Mutating a minibinder against a TF-B3 domain-containing protein

Our target is a TF-B3 domain-containing protein from Salicaceae, with this sequence: MEIFTKQLTSIDIERGLVLPTDSNLEPLPPFHGARTIELSTMVVVQSAAGITTLLGGEPVTIHCSTRLGRLTFTRGWHDIARCAGLGSGDIVTFYQDDNEGAQYKMIVRSAG

We start from this 77-residue minibinder: HLSFPEQMARIERDYAGQLARFLPGKTKAEVRRSKRLNLRFNREQYEAGNLTEEEYREMGQIIERIFAYLIERAPDQ

Computed backbone of the complex, before any changes:
Amino acid sequence: MEIFTKQLTSIDIERGLVLPTDSNLEPLPPFHGARTIELSTMVVVQSAAGITTLLGGEPVTIHCSTRLGRLTFTRGWHDIARCAGLGSGDIVTFYQDDNEGAQYKMIVRSAG
Amino acid sequence: HLSFPEQMARIERDYAGQLARFLPGKTKAEVRRSKRLNLRFNREQYEAGNLTEEEYREMGQIIERIFAYLIERAPDQ
Repeated sequence: MEIFTKQLTSIDIERGLVLPTDSNLEPLPPFHGARTIELSTMVVVQSAAGITTLLGGEPVTIHCSTRLGRLTFTRGWHDIARCAGLGSGDIVTFYQDDNEGAQYKMIVRSAG
Repeated sequence: HLSFPEQMARIERDYAGQLARFLPGKTKAEVRRSKRLNLRFNREQYEAGNLTEEEYREMGQIIERIFAYLIERAPDQ
């Protein structure tokens, strides 16, 4: 079940990934009054040729919190972006997938 | 534009860099677990029809080469 697909901006790289306003929030756990929730995700890197590889082979914990009324991935996201070499214009797809001990999967790919 | 061998070489270089940035501090056992999951992931992509037979074989070899290097360098505990 897809949550969002986004073309990254420089702000997403520098300050945290801001979820699109049209994101499907149903698969996300409730905040229950907390400022931040933790999400466990596998990370898949897709090459320009469409071949995919698994970043690290174990789930990454990311923090999701509200920033200026918008949900944002912060801690953990910066590690993903750095390790995968993501930049402005790259594409991220995030979806629910209960596999390999993670509840979510993130696919990251170069725009070109 | 890139030949198949050139595409695979680029993938190997990029993937090796990504893993080298992601896996520091892992033990040999943890790196071996990562290898097993990457081999399984590659097989699943092939079974789903997302890879040709040649791509699947070449990616398997890339995974074996990169992880052999990483396992050798990782601490035992």

Every structure and binding effect here is a computed prediction, and nothing has been measured.

Round 1 makes the mutation R21Y in the binder's first helix, and predicted binding is about the same. The arginine rests on target C83 and hydrogen-bonds to its backbone. Tyrosine still touches C83 but bonds to target D79 and R82 instead, apparently an even trade. The starting design remains the current lead.

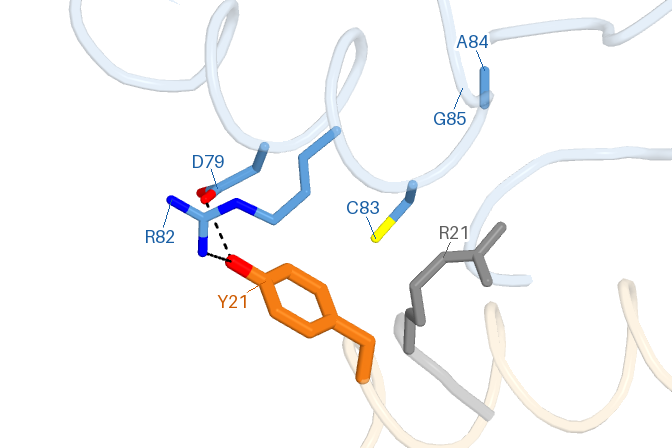
R21Y beside target D79, R82 and C83, with the old side chain in gray, the new one in orange and target residues in blue. These views use one predicted model apiece and draw its polar contacts as dashes; a bond that most other predictions lack is treated as absent in the text.

Round 2 pairs Q18N in the first helix with N38L in the second, and predicted binding is much weaker. Binder Q18 lies against target V45 and L55, while N38 only grazes target L54 and G57. The double mutant cannot be placed reliably, so this round alone cannot tell us which change is responsible.

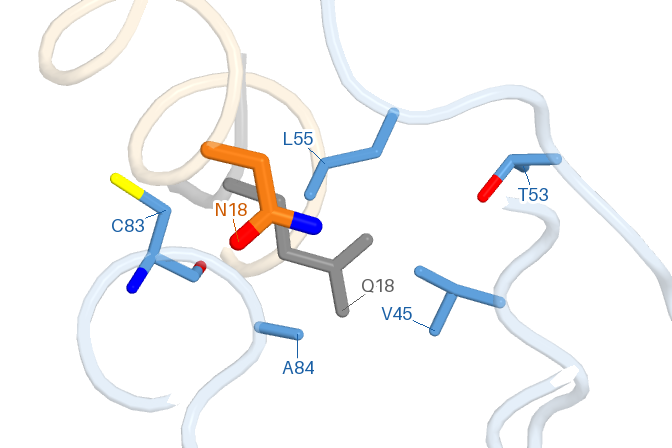
Q18N near target V45, T53 and L55.

In round 3, Q45Y in the second helix is predicted to diminish binding sharply. The glutamine hydrogen-bonds to target T52. A bulky ring may fit poorly there, but without a dependable model of the bound mutant, that is a guess.

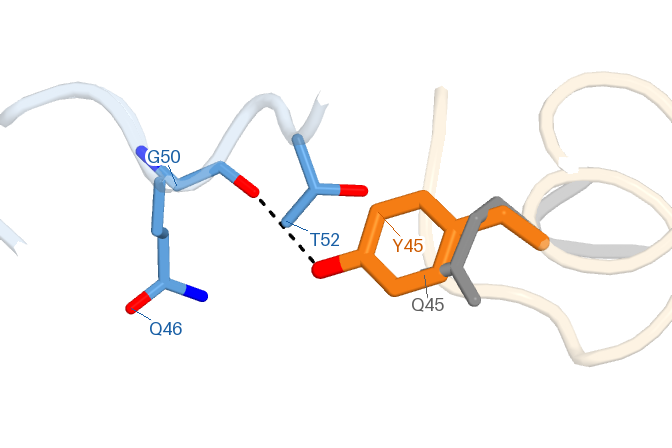
Q45Y with target Q46, G50 and T52.

Round 4 tries F41E, also in the second helix, and this design is predicted to bind more weakly. The phenylalanine covers V44, T52, T53 and L54 on the target's strands. Glutamate keeps only V44 of these and adds a salt bridge to target K105, while binder Q45 loses its hydrogen bond. The charge pair seems a poor exchange for broad packing.

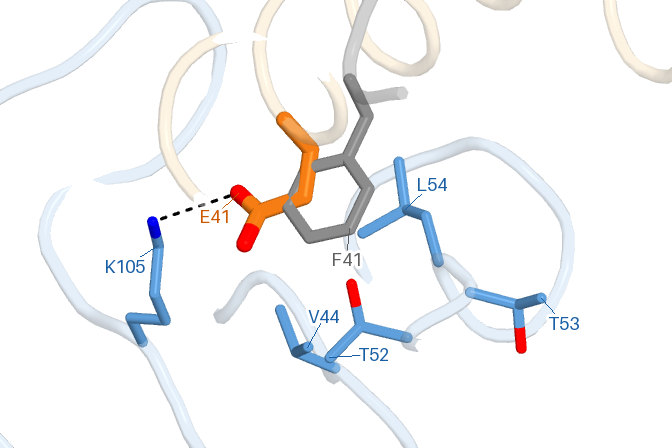
F41E among target V44, T52, T53, L54 and K105.

With L23K in round 5, predicted binding is weaker. This first-helix leucine sits against G56 in a target loop. A charge may be unwelcome in its place, although the mutant's position on the target is too uncertain to show that.

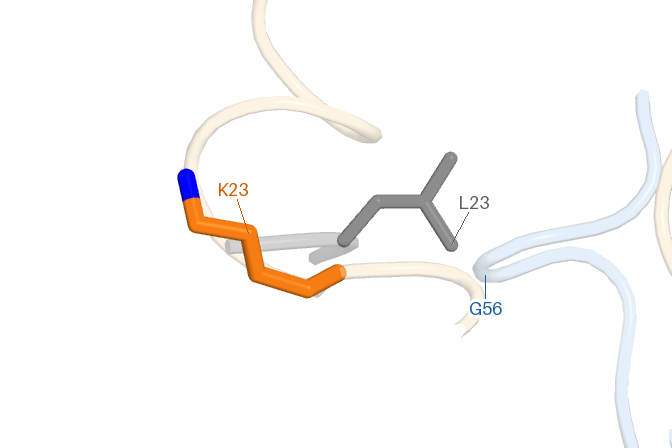
L23K next to target G56.

Round 6 brings Q45L, which is predicted to diminish binding. Leucine's side chain cannot make glutamine's hydrogen bond to target T52, but no clear bound arrangement emerges, so we cannot say that this is the cause.

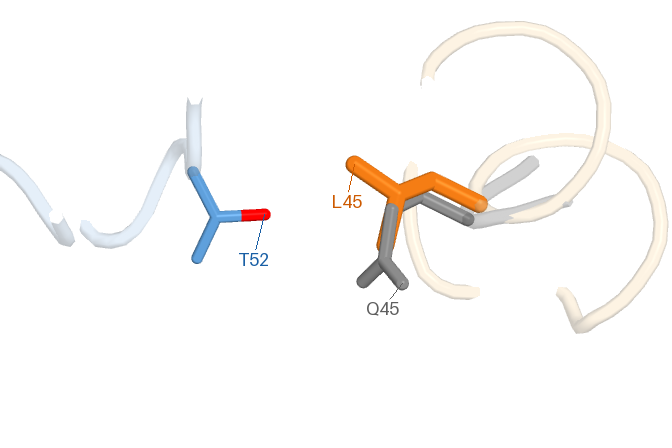
Q45L beside target T52.

In round 7, the S34L mutant is predicted to bind more weakly. The serine, in the second helix, hydrogen-bonds to the backbone of target G56. Leucine gives that up to lean on target E58, and several packing contacts elsewhere disappear. Binder N38 gains a bond to the backbone of target G57, but that apparently does not cover the losses.

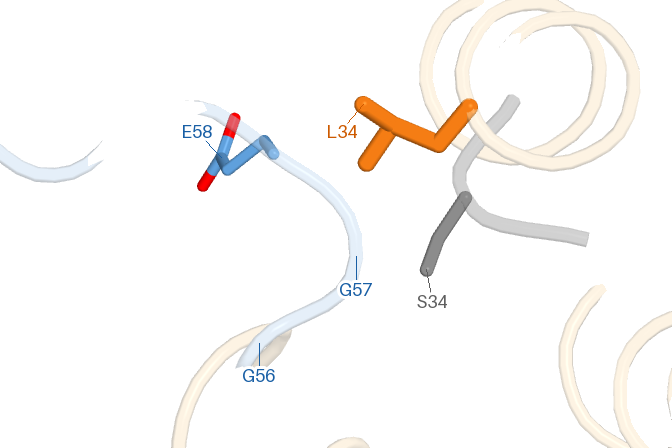
S34L alongside target G56, G57 and E58.

Round 8 combines Q18N with E55I in the third helix, and predicted binding is essentially unchanged. The shorter N18 keeps target L55 but no longer reaches V45. Binder I55 touches target I51 as the glutamate does, though binder L51 loses its contact there. Since Q18N is tolerated here, suspicion for round 2 shifts toward N38L or that particular pairing.

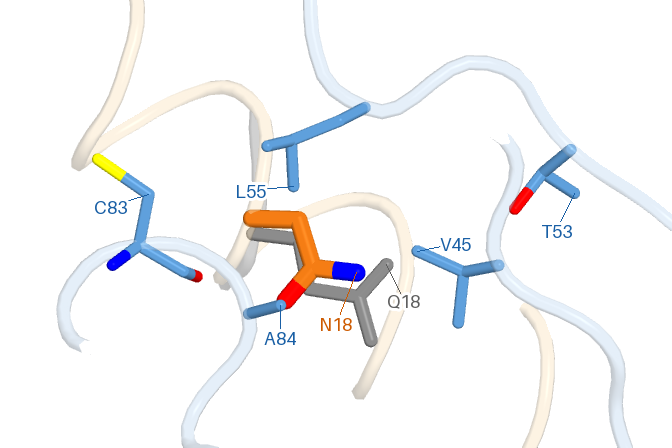
Q18N with target V45, T53 and L55.

Round 9 introduces L37Y in the second helix, and predicted binding is weaker. Leucine touches target G57, whereas tyrosine touches both G57 and E58, and binder Y15 gains a hydrogen bond to the backbone of target L54. These added contacts do not explain the decline.

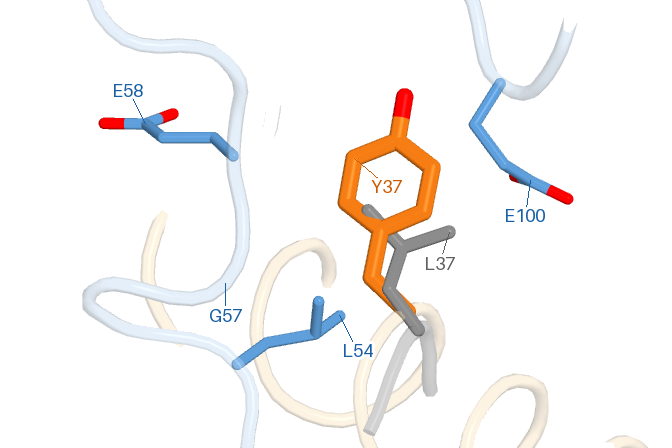
L37Y near target L54, G57, E58 and E100.

F41M, in round 10, is predicted to diminish binding. Methionine reaches the same target residues as phenylalanine, V44, T52, T53 and L54, although binder Q45 again loses its bond to T52. Taken with F41E, this suggests that the patch prefers a flat, rigid ring, and that being hydrophobic is not enough.

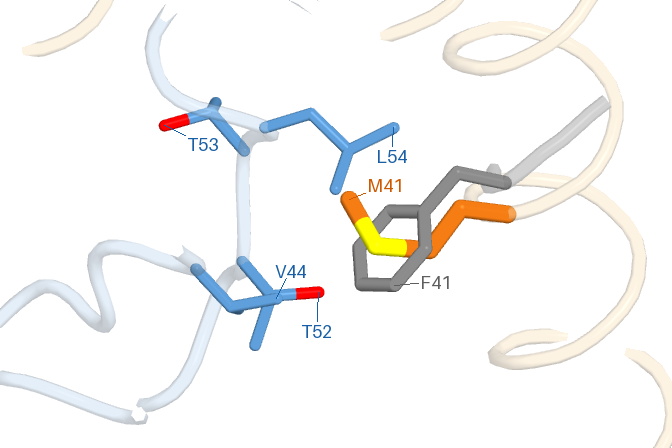
F41M against target V44, T52, T53 and L54.

Round 11 makes F22I and F41K together, and the design is predicted to bind far more weakly. Binder F22, in the first helix, contacts target L55, G56, V60 and C83, so aromatic packing is removed from both helices at once. The mutant has no trustworthy placement. Earlier rounds make the loss of F41 a plausible cause, but the two effects cannot be separated.

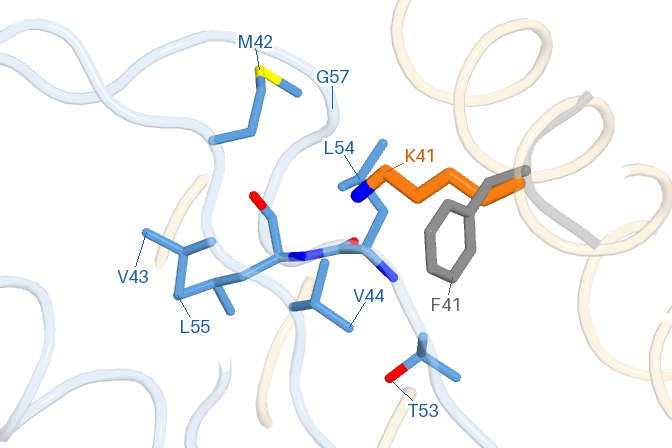
F41K, laid onto the earlier design's pose, near target V44, T53, L54 and L55.

Round 12 makes L37N, still on the starting design, and it is predicted to boost binding. Asparagine keeps leucine's contact with target G57 and adds hydrogen bonds to the G57 backbone and to target E58. Glycine leaves a loop's backbone accessible, so a polar partner probably suits it better. Elsewhere, binder Y15 gains its bond to target L54, and binder R40 loses a salt bridge to target E100. This design becomes the current lead.

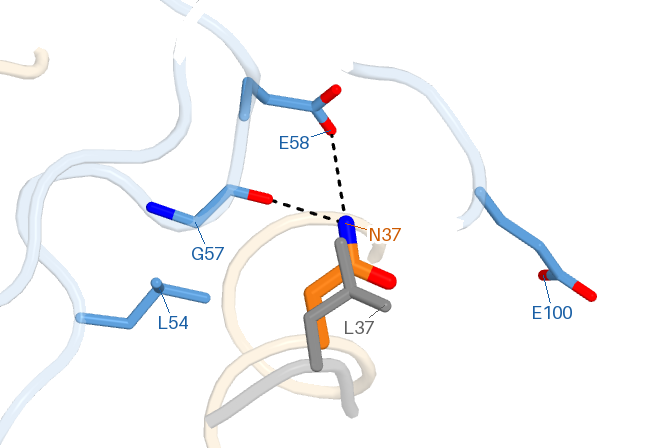
L37N with target L54, G57, E58 and E100.

In round 13, E58Q changes the binder's own E58, in the third helix, and predicted binding holds steady. Neither side chain makes lasting contact with the target, which fits the lack of effect. We keep the glutamate.

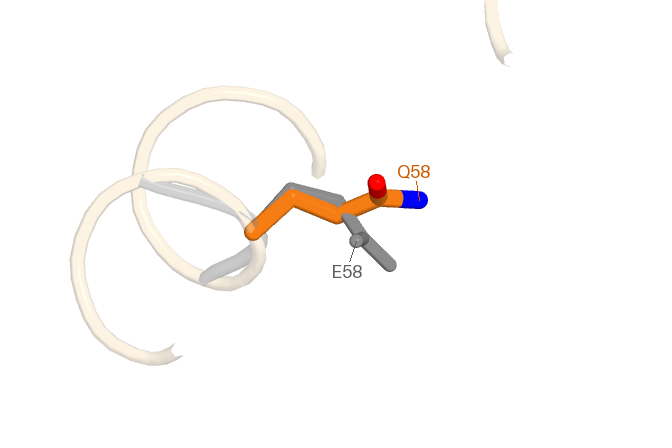
The binder's E58Q, with no target residue close enough to be drawn.

Round 14 tries R33N in the second helix, with no real change in predicted binding. The arginine forms a salt bridge with target E58, while asparagine has no steady partner. Salt bridges that compete with water often contribute little, and that may be the case here. The current lead stays as it is.

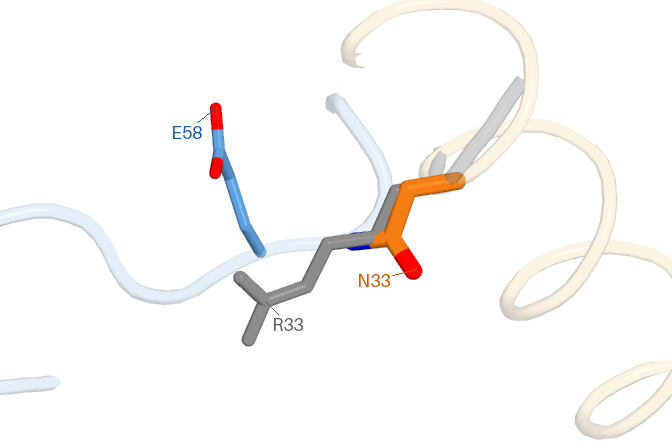
R33N beside target E58.

With N37K in round 15, the design is predicted to bind about as tightly as the current lead. Lysine preserves the hydrogen bond to the backbone of target G57 and forms a salt bridge with target E58, and binder R40 regains its bridge to target E100. The backbone bond, shared by asparagine and lysine but absent with leucine and tyrosine, looks like the useful feature. We carry N37 forward.

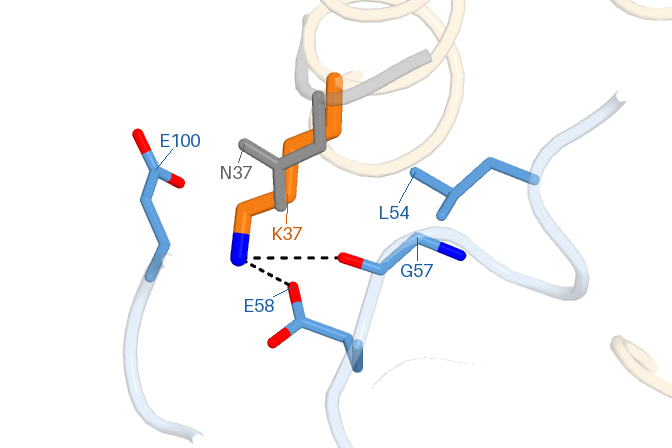
N37K near target L54, G57, E58 and E100.

Round 16 makes F22V, and predicted binding is stronger. Valine still meets target L55, G56 and C83 but no longer reaches V60, and binder Y15 loses its bond to target L54. Lost contacts do not account for a gain, though perhaps the smaller side chain fits more comfortably. The current lead now carries L37N and F22V.

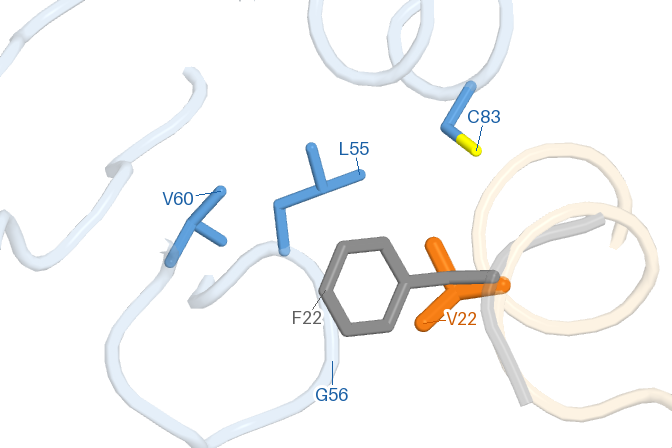
F22V among target L55, G56, V60 and C83.

In round 17, Q7E and N37L together are predicted to diminish binding greatly. In the first helix, E7 settles against target A49, which the glutamine only brushes. Leucine at binder position 37 still touches target G57 but forfeits the hydrogen bonds to G57 and E58. That agrees with round 12, although Q7E may share the blame.

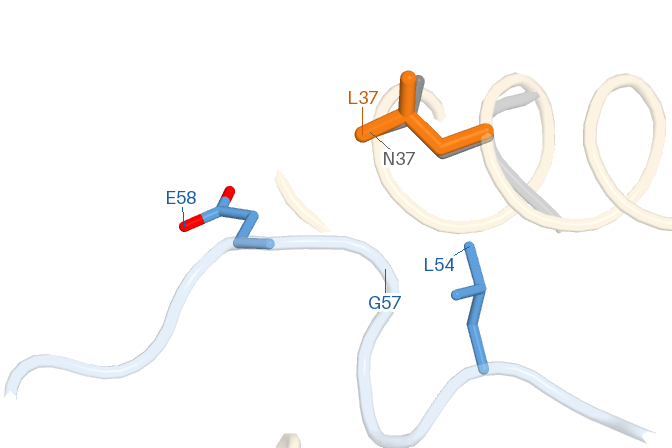
N37L alongside target L54, G57 and E58.

Round 18 combines Q18R with N38H, and the design is predicted to bind more tightly. Arginine keeps glutamine's contacts with target V45 and L55, extends to A84 and hydrogen-bonds to T53. Histidine keeps asparagine's contact with target L54, adds G56 and bonds to the G57 backbone. Meanwhile, binder V22 loses its packing against target G56, and binder S34 its bond there. Both new side chains offer more surface along with polar groups, so either or both may supply the gain. Both join the current lead.

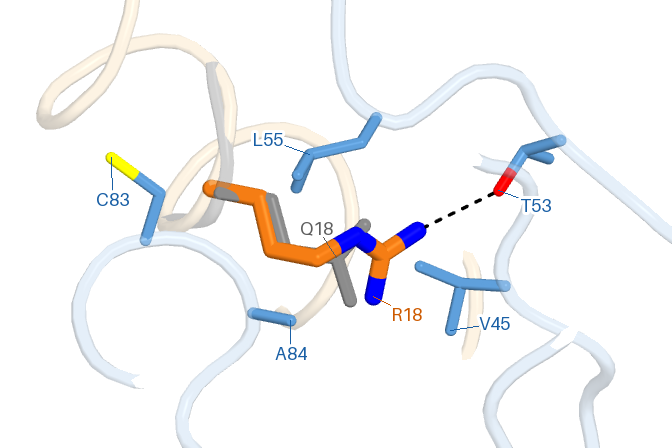
Q18R with target V45, T53, L55, C83 and A84.

Round 19 returns to Q45L, and this time predicted binding is about the same. Leucine lies against target T52 in place of glutamine's hydrogen bond. The same mutation is predicted to diminish binding in round 6, so its cost seems to depend on the rest of the interface. We keep Q45.

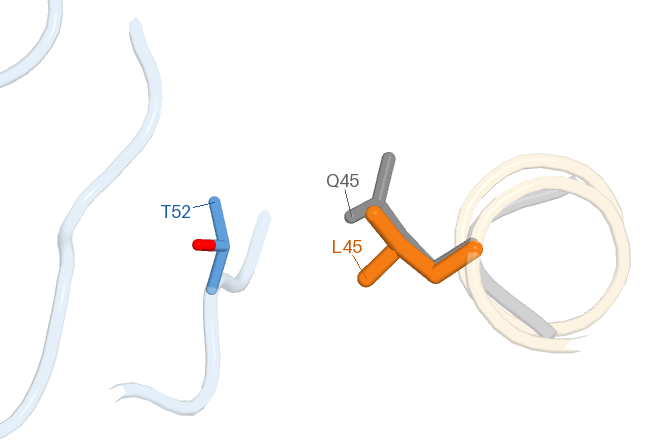
Q45L next to target T52.

The best design overall is therefore the one from round 18, carrying Q18R, F22V, L37N and N38H. Its interface is modelled with confidence, and it is predicted to bind far more tightly than the starting design. Here is its sequence: HLSFPEQMARIERDYAGRLARVLPGKTKAEVRRSKRNHLRFNREQYEAGNLTEEEYREMGQIIERIFAYLIERAPDQ

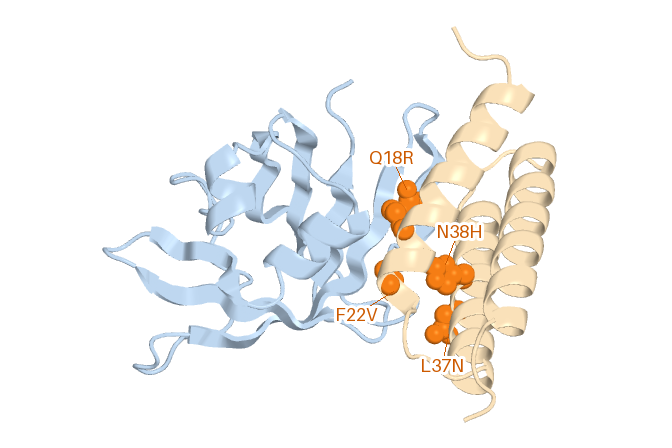
The whole final complex, with the target in pale blue, the binder in pale orange and the side chains that differ from the start as orange spheres.

So what does this target want from a binder? On the strand surface formed by target V44 and T52 to L54, the predictions favor phenylalanine at binder position 41 over a flexible or charged replacement. At the target's glycine loop, they favor side chains that hydrogen-bond to the G57 backbone, with asparagine or lysine at binder position 37. They also favor histidine at 38 together with a long arginine at 18, which reaches target T53 and A84, and a compact valine at 22 against target L55 and C83. Binder M8, I11, Y15 and M59 add packing around target I51 and T53, though their importance is untested.

The predictions argue against leucine or tyrosine at binder position 37, leucine at 34, lysine at 23 and tyrosine at 45, where glutamine is the safer choice. They give little reason to chase salt bridges, and favor instead a design that keeps its ring on the target's strands and offers polar partners to the loop's backbone.